The target was dihydroneopterin aldolase from the bacterium Haloferula, an enzyme of folate biosynthesis; the chain modelled here may be a single domain of it. The binder was a nanobody, a single antibody domain that contacts its target mainly through three loops, CDR1, CDR2 and CDR3. Structures and reported effects alike were computed, not measured: each effect rests on how favorably a structure prediction model rated the interface. Both chains are numbered sequentially from their first residue, not by an antibody scheme.

Target sequence: MSAAWIHVRGLEVSTRIGVPDEERAQPQALKVDLDMKPAASFSEMADEVARTIDYHAVSLAVEKLAAAGERKLVETLADEIADLVLGEFGAVVVRVKIRKFILPQTEWVGVSVEKERS

Starting nanobody sequence: QVKLEESGGGLVQAGGSLRLSCAASGSTDSIYEMGWFRQAPGKEREFVADIFLRVGLTYYADSVKGRFTIYRDNYKNTVYLQMNSLKPEDTAVYYCNAKARFSYDSYWGQGTQVTVSS

The two are predicted to dock like this:
């Protein structure tokens, strides 16, 4: 398996998320990190755009997904982002990390998930 | 290189239904999202609904939730908008929109008129 990865770091999303109803009443900012493994190695891409993952399109899609509706758990959002990247954007492996800035005694709390195309 | 052709608009009484169709042709493999916007006279174009074509996730404006349904025929590169319980305020030109990987701009159709009489 190739060691090639494509990264998105610090993608800010606005989302209604949290277990208490009061927390979901207003959008909050989260940070999303993505590691996306393409099907081809970088040399196999032969400089062809169709062979890679469009990190700009991914970023716009993740922003839209996060903005729609509401969720109690960041785990749910992370799982949905992983499925979107695998199913729509052609990654064979995806790692998703979400940072939440809700506890003032911490820099952040968060989750991560790794999924493979089945 | 993507062309979008809308159809299915027309005149309908309040409470009635219409189904809009948007057929994509050309270089359609790169399209990842299709949807509908509308513009009433003297108003800005507003989002109505969209769908991620492979994963099937859908999104709706609050004003149409529960009344409109967007779906795709995966074999025909066609997206449909089923519009039920139509109201006079749904009167507008409805535009199909498509987003493609590796494109800065989305693609727009020419529009189809929907008129809902009271």
């Amino acid at each position: 398996m190739s060691a090639a990865w494509i990264h998105v770091r610090g993608l800010e999303v606005s989302t209604r998320i949290g277990v208490p109803d009061e927390e979901r009443a207003q959008p909050q900012a989260l940070k999303v990190d993505l590691d996306m493994k393409p099907a081809a190695s970088f040399s196999e891409m032969a400089d062809e755009v169709a062979r890679t993952i469009d990190y700009h399109a991914v970023s716009l899609a993740v922003e839209k997904l996060a903005a729609a509706g509401e969720r109690k758990l960041v785990e749910t959002l992370a799982d949905e982002i992983a499925d979107l990247v695998l199913g729509e954007f052609g990654a064979v492996v995806v790692r998703v990390k979400i940072r939440k800035f809700i506890l003032p005694q911490t820099e952040w709390v968060g989750v991560s998930v790794e999924k493979e195309r089945s | 290189q993507v062309k979008l052709e809308e159809s299915g608009g027309g005149l309908v009484q309040a409470g009635g239904s219409l189904r809009l169709s948007c057929a994509a042709s050309g270089s359609t493999d790169s399209i990842y999202e299709m949807g509908w916007f509308r513009q009433a006279p003297g108003k800005e174009r507003e989002f109505v609904a969209d769908i991620f074509l492979r994963v099937g996730l859908t999104y709706y404006a609050d004003s149409v939730k529960g009344r409109f349904t967007i779906y795709r025929d995966n074999y025909k590169n066609t997206v449909y908008l089923q519009m039920n319980s139509l109201k006079p305020e749904d009167t507008a030109v409805y535009y199909c929109n498509a987003k493609a990987r590796f494109s800065y701009d989305s693609y727009w159709g020419q529009g189809t008129q929907v008129t809902v009489s009271s």

The site on the target combined helical and loop surface. Its helices contributed Val49, Ala50, His56, Ala57, Ala61, Lys64, Leu65, Asp83, Leu84, Gly87, Glu88 and Phe89, and its loops Arg16, Thr52, Ile53, Asp54, Ala68 and Gly69. It was therefore a largely hydrophobic surface with a few charged residues, notably the positive Lys64 and the negative Glu88 and Asp54.

In the starting model, binder Tyr32 (CDR1) lay against target Ala57, Glu88 and Phe89, while binder Glu33 (CDR1) and Asp50 (CDR2) formed salt bridges with target Lys64. Binder Phe52 (CDR2) covered target Ala61, Lys64, Leu84 and Glu88. The backbones of binder Leu53, Arg54 and Val55 hydrogen-bonded to target Glu88. In CDR3, binder Phe102 packed among target Val49, Thr52, Ile53 and Asp54, and its backbone hydrogen-bonded to Asp54.

Step 1 introduced R54K + Y59L, both in CDR2. Arg54 packed against target Glu88 and paired with it in a salt bridge, besides its backbone hydrogen bond; Tyr59 packed on target Lys64, Leu65 and Ala68. Scored against the target, the variant showed a predicted gain in affinity, and both mutations were carried into the parent sequence. Lys54 kept the backbone bond and the packing but not the salt bridge, and Leu59 kept all three of Tyr59's contacts. Elsewhere, Phe52 no longer packed on Lys64, and binder Asp62, in the framework, gained a salt bridge with target Arg16. That new pairing of opposite charges may have helped, but the two mutations were not separated.

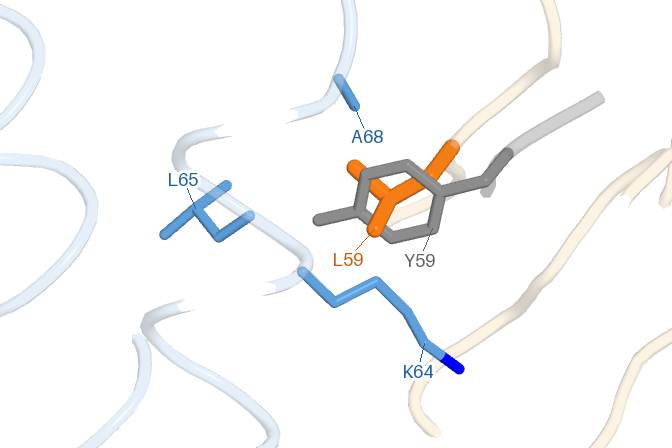
Close-up of Y59L, with the old side chain in gray, the new one in orange and target residues Lys64, Leu65 and Ala68 in blue. Here and below, any dashes link polar atoms that lie close in one sampled model; the description keeps to bonds found in a majority of the models.

Step 2 combined Y32L + V55I + Y104R, one mutation in each CDR. Tyr32 lay against target Ala57, Glu88 and Phe89; Val55 packed on Gly87 and Glu88, with a backbone hydrogen bond to the latter; Tyr104 rested on His56. With the parent sequence as reference, predicted affinity decreased sharply, and the parent sequence was retained. Leu32 lost Ala57, Ile55 kept its predecessor's contacts, and Arg104 added a hydrogen bond to His56. The unchanged Arg101 now paired with Glu88, while Phe102 lost its contacts with Thr52 and Asp54, including the backbone bond. The weakened seat of Phe102 may have outweighed the new polar contacts.

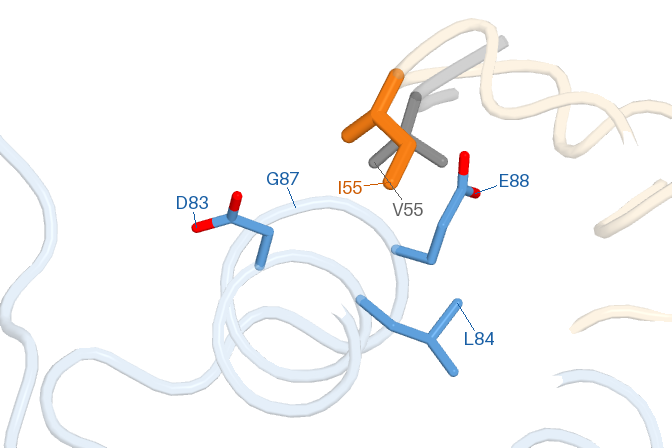
Close-up of V55I beside target residues Asp83, Leu84, Gly87 and Glu88.

Step 3 paired K54H + F102Y. Lys54 packed on target Glu88 and held it by a backbone hydrogen bond; Phe102 packed on Val49, Thr52 and Asp54, with its backbone bonded to Asp54. The prediction was of a probably worse binder, by a plain margin, so neither mutation was kept. His54 retained both contacts and added a side-chain hydrogen bond to Glu88. Tyr102 exchanged Thr52 for Ala50, bonded to the backbone of Ala50 and kept its own backbone bond to Asp54. Binder Lys99 also came close to target Lys64, a meeting of like charges that may have cost something; the direct contacts of the two new residues do not explain the loss.

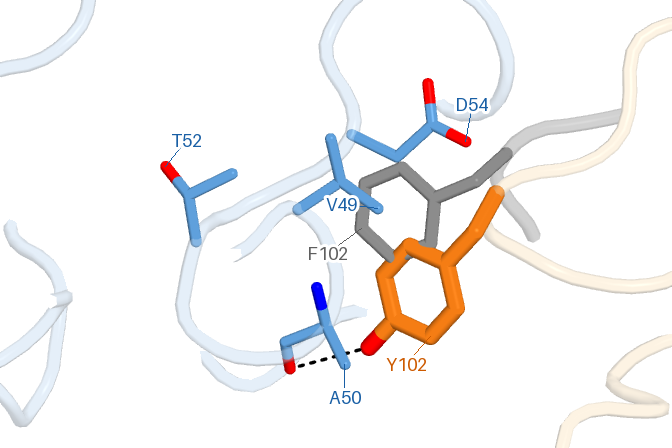
Close-up of F102Y beside target residues Val49, Ala50, Thr52 and Asp54.

Step 4 changed three neighbors in CDR3, R101L + S103E + Y104R. Arg101 only grazed target Asp54, Ser103 had no lasting contact with the target, and Tyr104 packed on His56. With these mutations in place, the target was predicted to be engaged better than by the parent sequence, and all three were carried forward. Leu101 now packed on Phe89, and Phe102 added a contact with Ile53. Glu103 and Arg104 had no steady contact, so the packing on His56 was gone. A hydrophobic leucine against a hydrophobic phenylalanine is a plausible source of the gain, although the three mutations were tested only together.

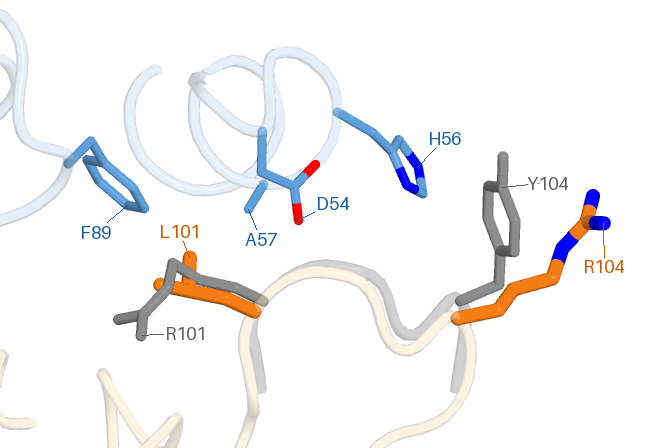
Close-up of R101L and Y104R beside target residues Asp54, His56, Ala57 and Phe89.

Step 5 was the single mutation V55E in CDR2. Val55 packed on target Gly87 and Glu88, and its backbone hydrogen-bonded to Glu88. The computed expectation was that V55E weakened binding, plainly though not drastically, and valine was retained. Glu55 kept the backbone bond and the contact with Gly87 but no longer packed on Glu88. Phe52 gained Phe89, and the backbones of Gly56 and Leu57 bonded to Glu88, whereas Tyr32 lost Glu88 and Phe102 lost Ile53. The likely cause was repulsion between two negative side chains, binder Glu55 and target Glu88.

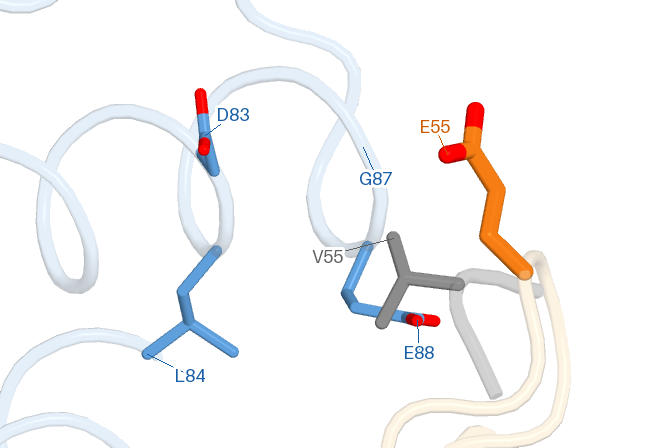
Close-up of V55E beside target residues Asp83, Leu84, Gly87 and Glu88.

Step 6 joined L57M in CDR2 to L101G + F102V in CDR3. Leu57 lightly brushed target Leu65 and Leu84; Leu101 packed on Phe89; Phe102 packed on Val49, Thr52, Ile53 and Asp54 and made its backbone bond to Asp54. Scored against the target, the variant showed a large predicted loss in affinity, and the parent sequence stood. Met57 packed more firmly on both leucines, but Gly101 touched nothing steadily and Val102 kept only Val49. Tyr32 lost all its contacts. Arg104 gained a salt bridge with Asp54 and a hydrogen bond to His56, while Asp62 approached the like-charged Glu70. The loss of hydrophobic bulk at 101 and 102 probably mattered, in shares that cannot be assigned.

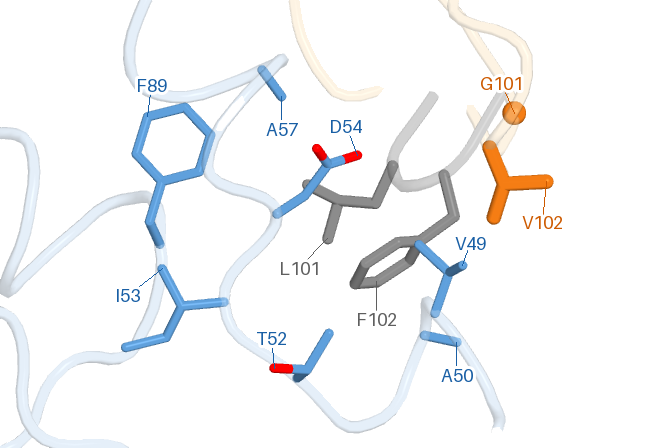
Close-up of L101G and F102V beside target residues Val49, Ala50, Thr52, Ile53, Asp54, Ala57 and Phe89.

Step 7 combined F52Y + F102S. Phe52 packed on target Ala61, Leu84 and Glu88, and Phe102 occupied its place among Val49, Thr52, Ile53 and Asp54. Relative to the parent sequence, predicted affinity decreased by a large amount, and both phenylalanines were retained. Tyr52 lost Leu84; Ser102 kept the backbone bond to Asp54 but packed only on Val49. Leu57 gained Leu65, but Leu59 lost it, and the salt bridge between binder Asp62 and target Arg16 disappeared. Serine is small and polar, so it probably left much of the surface under Phe102 uncovered, though the effect of F52Y was not separated.

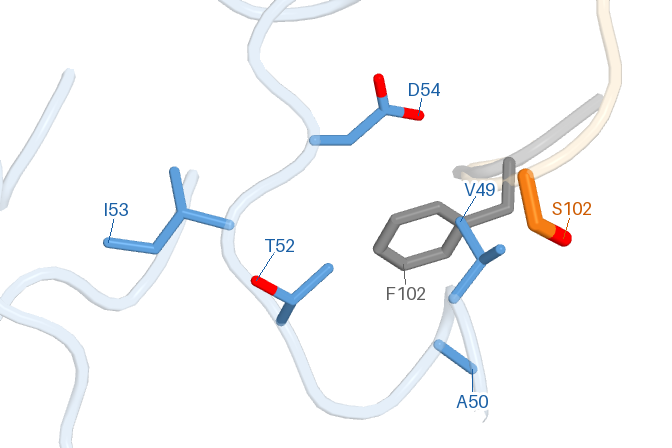
Close-up of F102S beside target residues Val49, Ala50, Thr52, Ile53 and Asp54.

Step 8 tested F52R alone, replacing the CDR2 phenylalanine that covered target Ala61, Leu84 and Glu88. The variant was predicted to be probably a much worse binder, and Phe52 was kept. The model gave no reliable placement for Arg52, so no new contacts can be read. A charged side chain was probably a poor substitute for an aromatic one against Ala61 and Leu84, even with the negative Glu88 nearby.

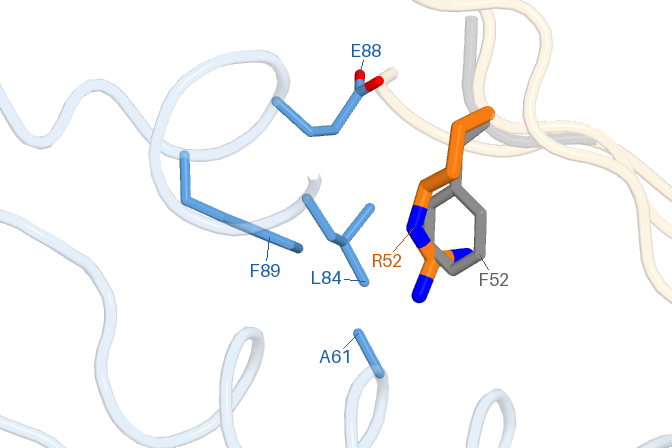
Close-up of F52R laid onto the earlier design's pose, beside target residues Ala61, Leu84, Glu88 and Phe89.

Step 9 was D105S, near the end of CDR3, where Asp105 had no steady contact with the target. With this mutation in place, the target was predicted to be engaged about as well as by the parent sequence, which was left unchanged. Ser105 also made no steady contact. The loss of a negative charge there apparently mattered little, in keeping with a position away from the interface.

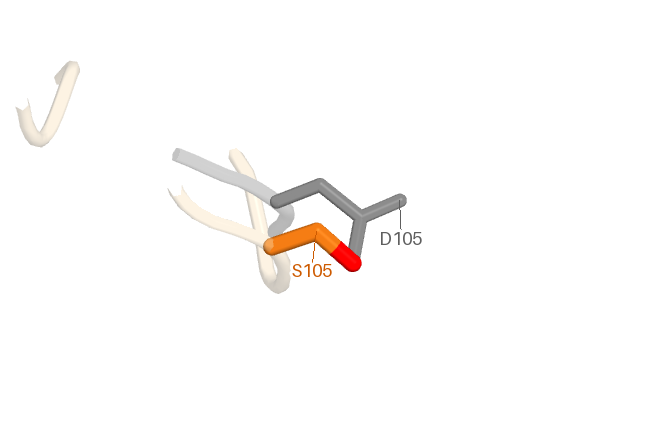
Close-up of D105S, with no target residue close enough to be drawn.

Step 10 combined the adjacent CDR2 mutations F52N + L53V. Phe52 covered target Ala61, Leu84 and Glu88, while Leu53 made only slight contact with Glu88. The computed expectation was that the pair weakened binding severely, and neither mutation was adopted. Neither new side chain was placed reliably. Replacing a large aromatic residue with small, polar asparagine probably contributed, but the part played by L53V remains unknown.

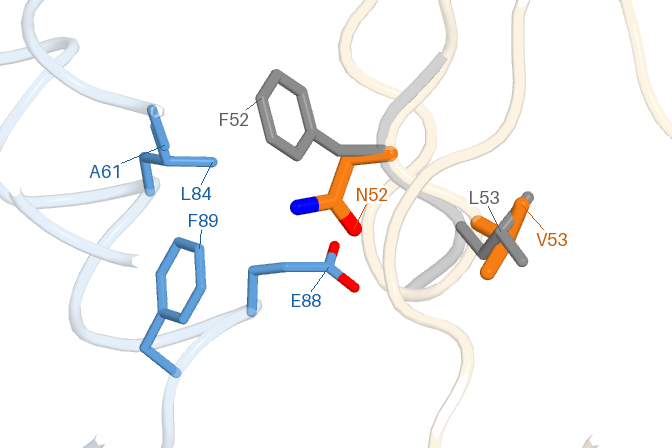
Close-up of F52N and L53V laid onto the earlier design's pose, beside target residues Ala61, Leu84, Glu88 and Phe89.

Step 11 paired F52H + L59M, also in CDR2. Phe52 had the contacts just described, and Leu59 packed on target Lys64, Leu65 and Ala68. Scored against the target, the variant showed a large predicted loss in affinity, and the parent sequence was retained. His52 held Leu84 and Glu88 but lost Ala61; Met59 held only Lys64; and the salt bridge between Asp62 and Arg16 was lost. Reduced hydrophobic contact at both positions is a reasonable explanation, without showing which mutation cost more.

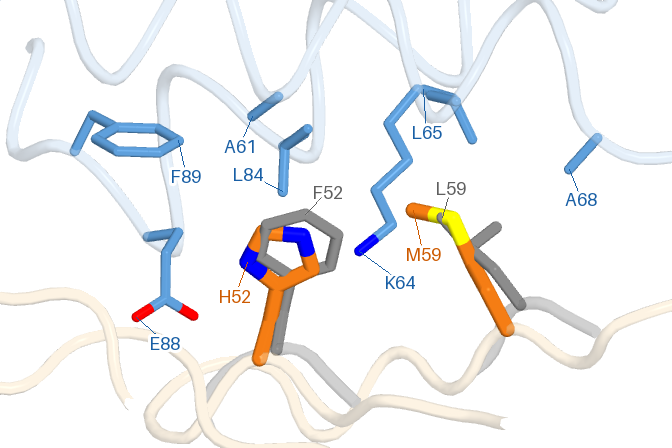
Close-up of F52H and L59M beside target residues Ala61, Lys64, Leu65, Ala68, Leu84, Glu88 and Phe89.

Step 12 was K99G, at the start of CDR3. Lys99 stood close to target Lys64, placing two positive charges near each other. With the parent sequence as reference, predicted affinity increased, and glycine was carried forward. Gly99 itself made no steady contact, while Asp50 now packed on Lys64 in addition to its salt bridge. Because the mutation was made alone, the gain can be assigned to it; relief of the repulsion between the lysines is the likely reason.

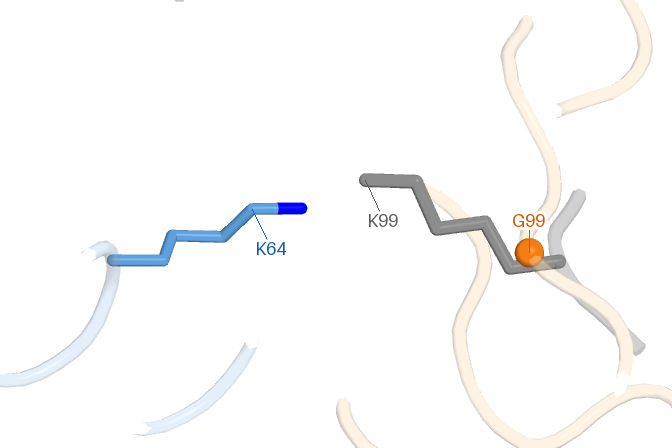
Close-up of K99G beside target residue Lys64.

Step 13 was F52T alone, with Phe52 still seated on target Ala61, Leu84 and Glu88. The result was a probably far worse binder by prediction, and the mutation was discarded. Thr52 hydrogen-bonded to Glu88 and packed on it but lost both Ala61 and Leu84. Leu101 gained Asp54, and Tyr32 lost Glu88. The added hydrogen bond apparently did not make up for the lost hydrophobic cover.

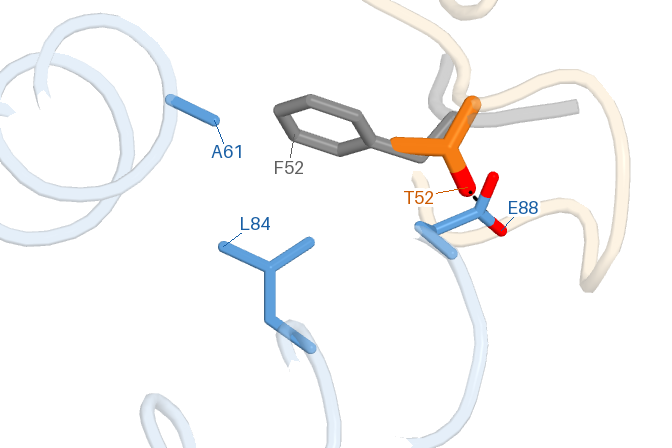
Close-up of F52T beside target residues Ala61, Leu84 and Glu88.

Step 14 combined F52Y + K54R. Phe52 packed on target Ala61, Leu84 and Glu88, and Lys54 packed on Glu88 while its backbone bonded to it. With both mutations in place, the target was predicted to be engaged worse than by the parent sequence, a plain loss, and neither was kept. Tyr52 nevertheless retained all three contacts, and Arg54 kept those of lysine and added a salt bridge with Glu88. The contacts therefore do not explain the result, nor do they show which mutation was responsible.

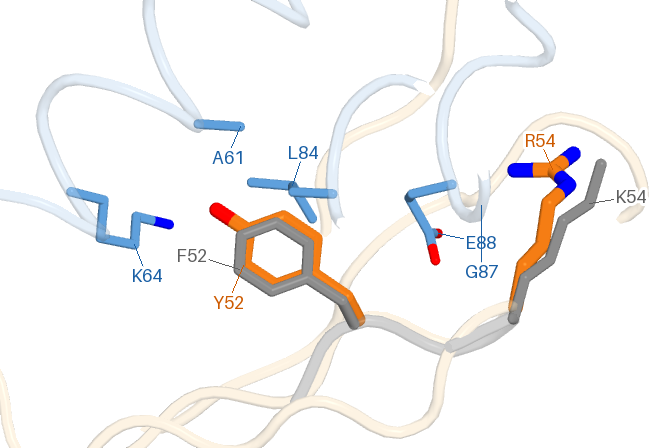
Close-up of F52Y and K54R beside target residues Ala61, Lys64, Leu84, Gly87 and Glu88.

Step 15 joined F52N + F102W, altering the main aromatic residues of CDR2 and CDR3. Phe52 covered Ala61, Leu84 and Glu88 on the target; Phe102 packed on Val49, Thr52, Ile53 and Asp54, with its backbone bond to Asp54. The computed expectation was a severe weakening of binding, and both phenylalanines stayed. Neither replacement was placed with confidence. Loss of the aromatic ring at 52 probably contributed; whether the larger tryptophan was tolerated at 102 cannot be judged from this pair.

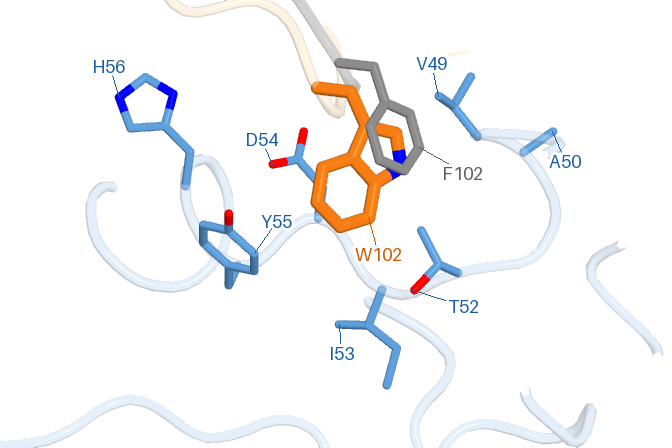
Close-up of F102W laid onto the earlier design's pose, beside target residues Val49, Ala50, Thr52, Ile53, Asp54, Tyr55 and His56.

Step 16 made F52A + F102N at the same two positions, whose contacts in the parent sequence were unchanged. Scored against the target, the variant showed a large predicted loss in affinity, and it was not adopted. No dependable placement was obtained for Ala52 or Asn102. Both replacements were much smaller than phenylalanine, so the binder probably lost hydrophobic cover in two places at once.

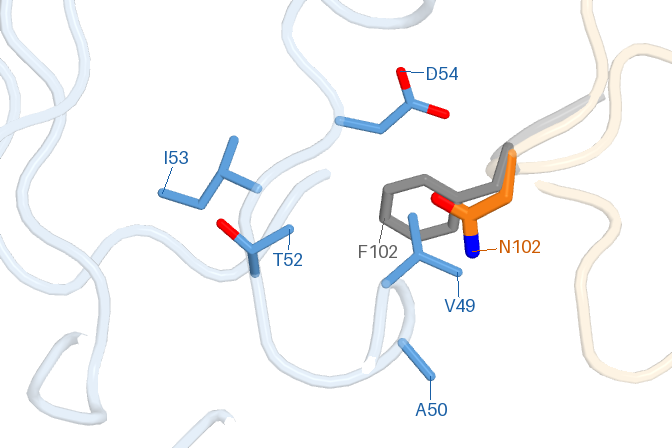
Close-up of F102N beside target residues Val49, Ala50, Thr52, Ile53 and Asp54.

Step 17 combined E33M in CDR1 with F52R in CDR2. Glu33 formed a salt bridge with target Lys64, and Phe52 packed on Ala61, Leu84 and Glu88. Relative to the parent sequence, predicted affinity decreased greatly, and both original residues were retained. The new side chains had no trustworthy placement. Uncharged methionine cannot form the salt bridge with Lys64, which may have added to the cost of F52R, but the pair does not isolate that effect.

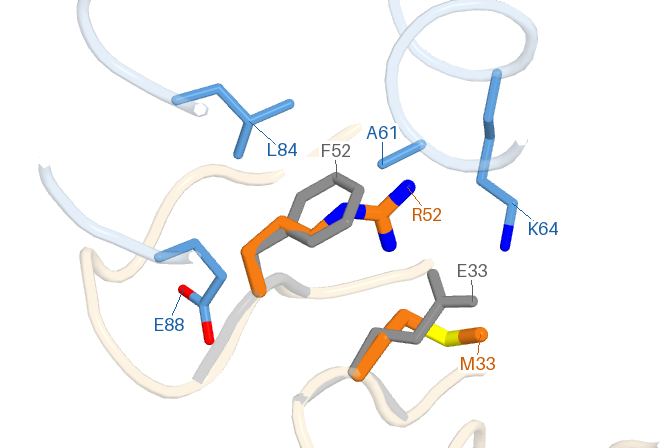
Close-up of E33M and F52R laid onto the earlier design's pose, beside target residues Ala61, Lys64, Leu84 and Glu88.

Step 18 was F52L alone, exchanging the phenylalanine on target Ala61, Leu84 and Glu88 for a smaller hydrophobic residue. The variant was predicted to be probably a much worse binder, and the parent sequence stood. Leu52 kept Leu84 and Glu88 but lost Ala61. Tyr32 also lost Glu88 and Asp50 its packing on Lys64, while Leu101 gained Asp54. Hydrophobic character alone was apparently not enough; the size and aromaticity of phenylalanine probably mattered too.

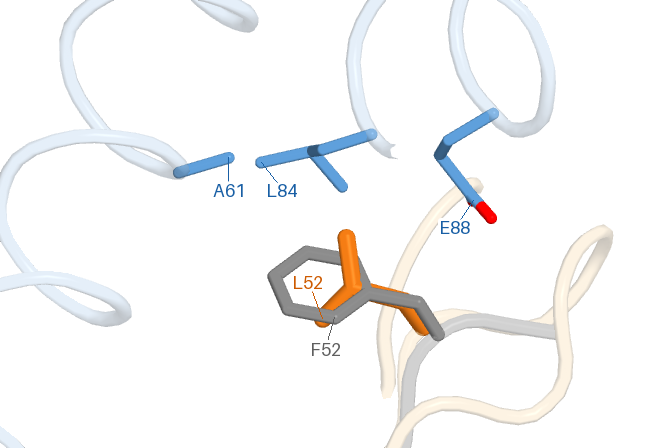
Close-up of F52L beside target residues Ala61, Leu84 and Glu88.

The best design overall was thus the parent sequence as it stood after step 12, carrying R54K + Y59L + K99G + R101L + S103E + Y104R. Its predicted gain in affinity over the starting nanobody was large.

Final nanobody sequence: QVKLEESGGGLVQAGGSLRLSCAASGSTDSIYEMGWFRQAPGKEREFVADIFLKVGLTLYADSVKGRFTIYRDNYKNTVYLQMNSLKPEDTAVYYCNAGALFERDSYWGQGTQVTVSS

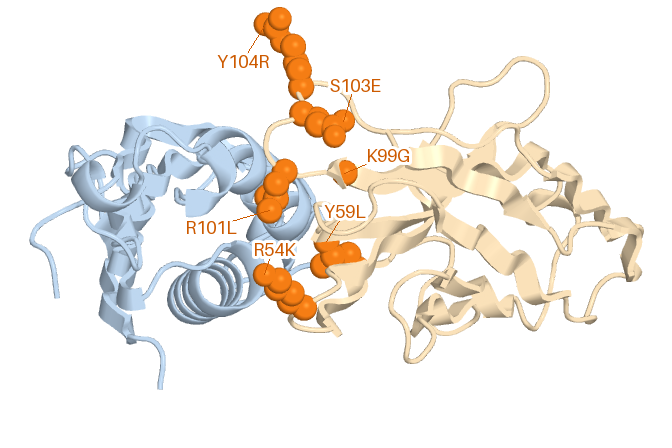
The whole final complex, with the target in pale blue, the binder in pale orange and the side chains that differ from the starting design as orange spheres.

For this target, the predictions favored a binder built around a large aromatic residue at position 52, seated on target Ala61, Leu84 and Glu88. Phenylalanine was the best residue tried: arginine, threonine and leucine each caused a large predicted loss on their own, and tyrosine, histidine, asparagine and alanine appeared only in losing combinations. Phenylalanine also remained the choice at 102, beside target Val49, Thr52, Ile53 and Asp54, but every replacement there was tested with other mutations, so that preference is less certain.

Around these anchors, the predictions favored negative residues at 33 and 50 to pair with target Lys64, and no positive charge at 99, where glycine gave an isolated gain. Close to target Glu88, a small hydrophobic valine at 55 was preferred to glutamate; isoleucine was tried only within a losing combination. Lysine at 54 and leucine at 59 and 101 belonged to improved combinations, with leucine suiting the hydrophobic contacts at the latter two, but their separate contributions remain unresolved, as do those of Glu103 and Arg104. Position 105 appeared tolerant of serine. The main things to avoid were small or polar replacements at 52, like charges facing Lys64 or Glu88, and the assumption that an added hydrogen bond or salt bridge would repay lost hydrophobic cover.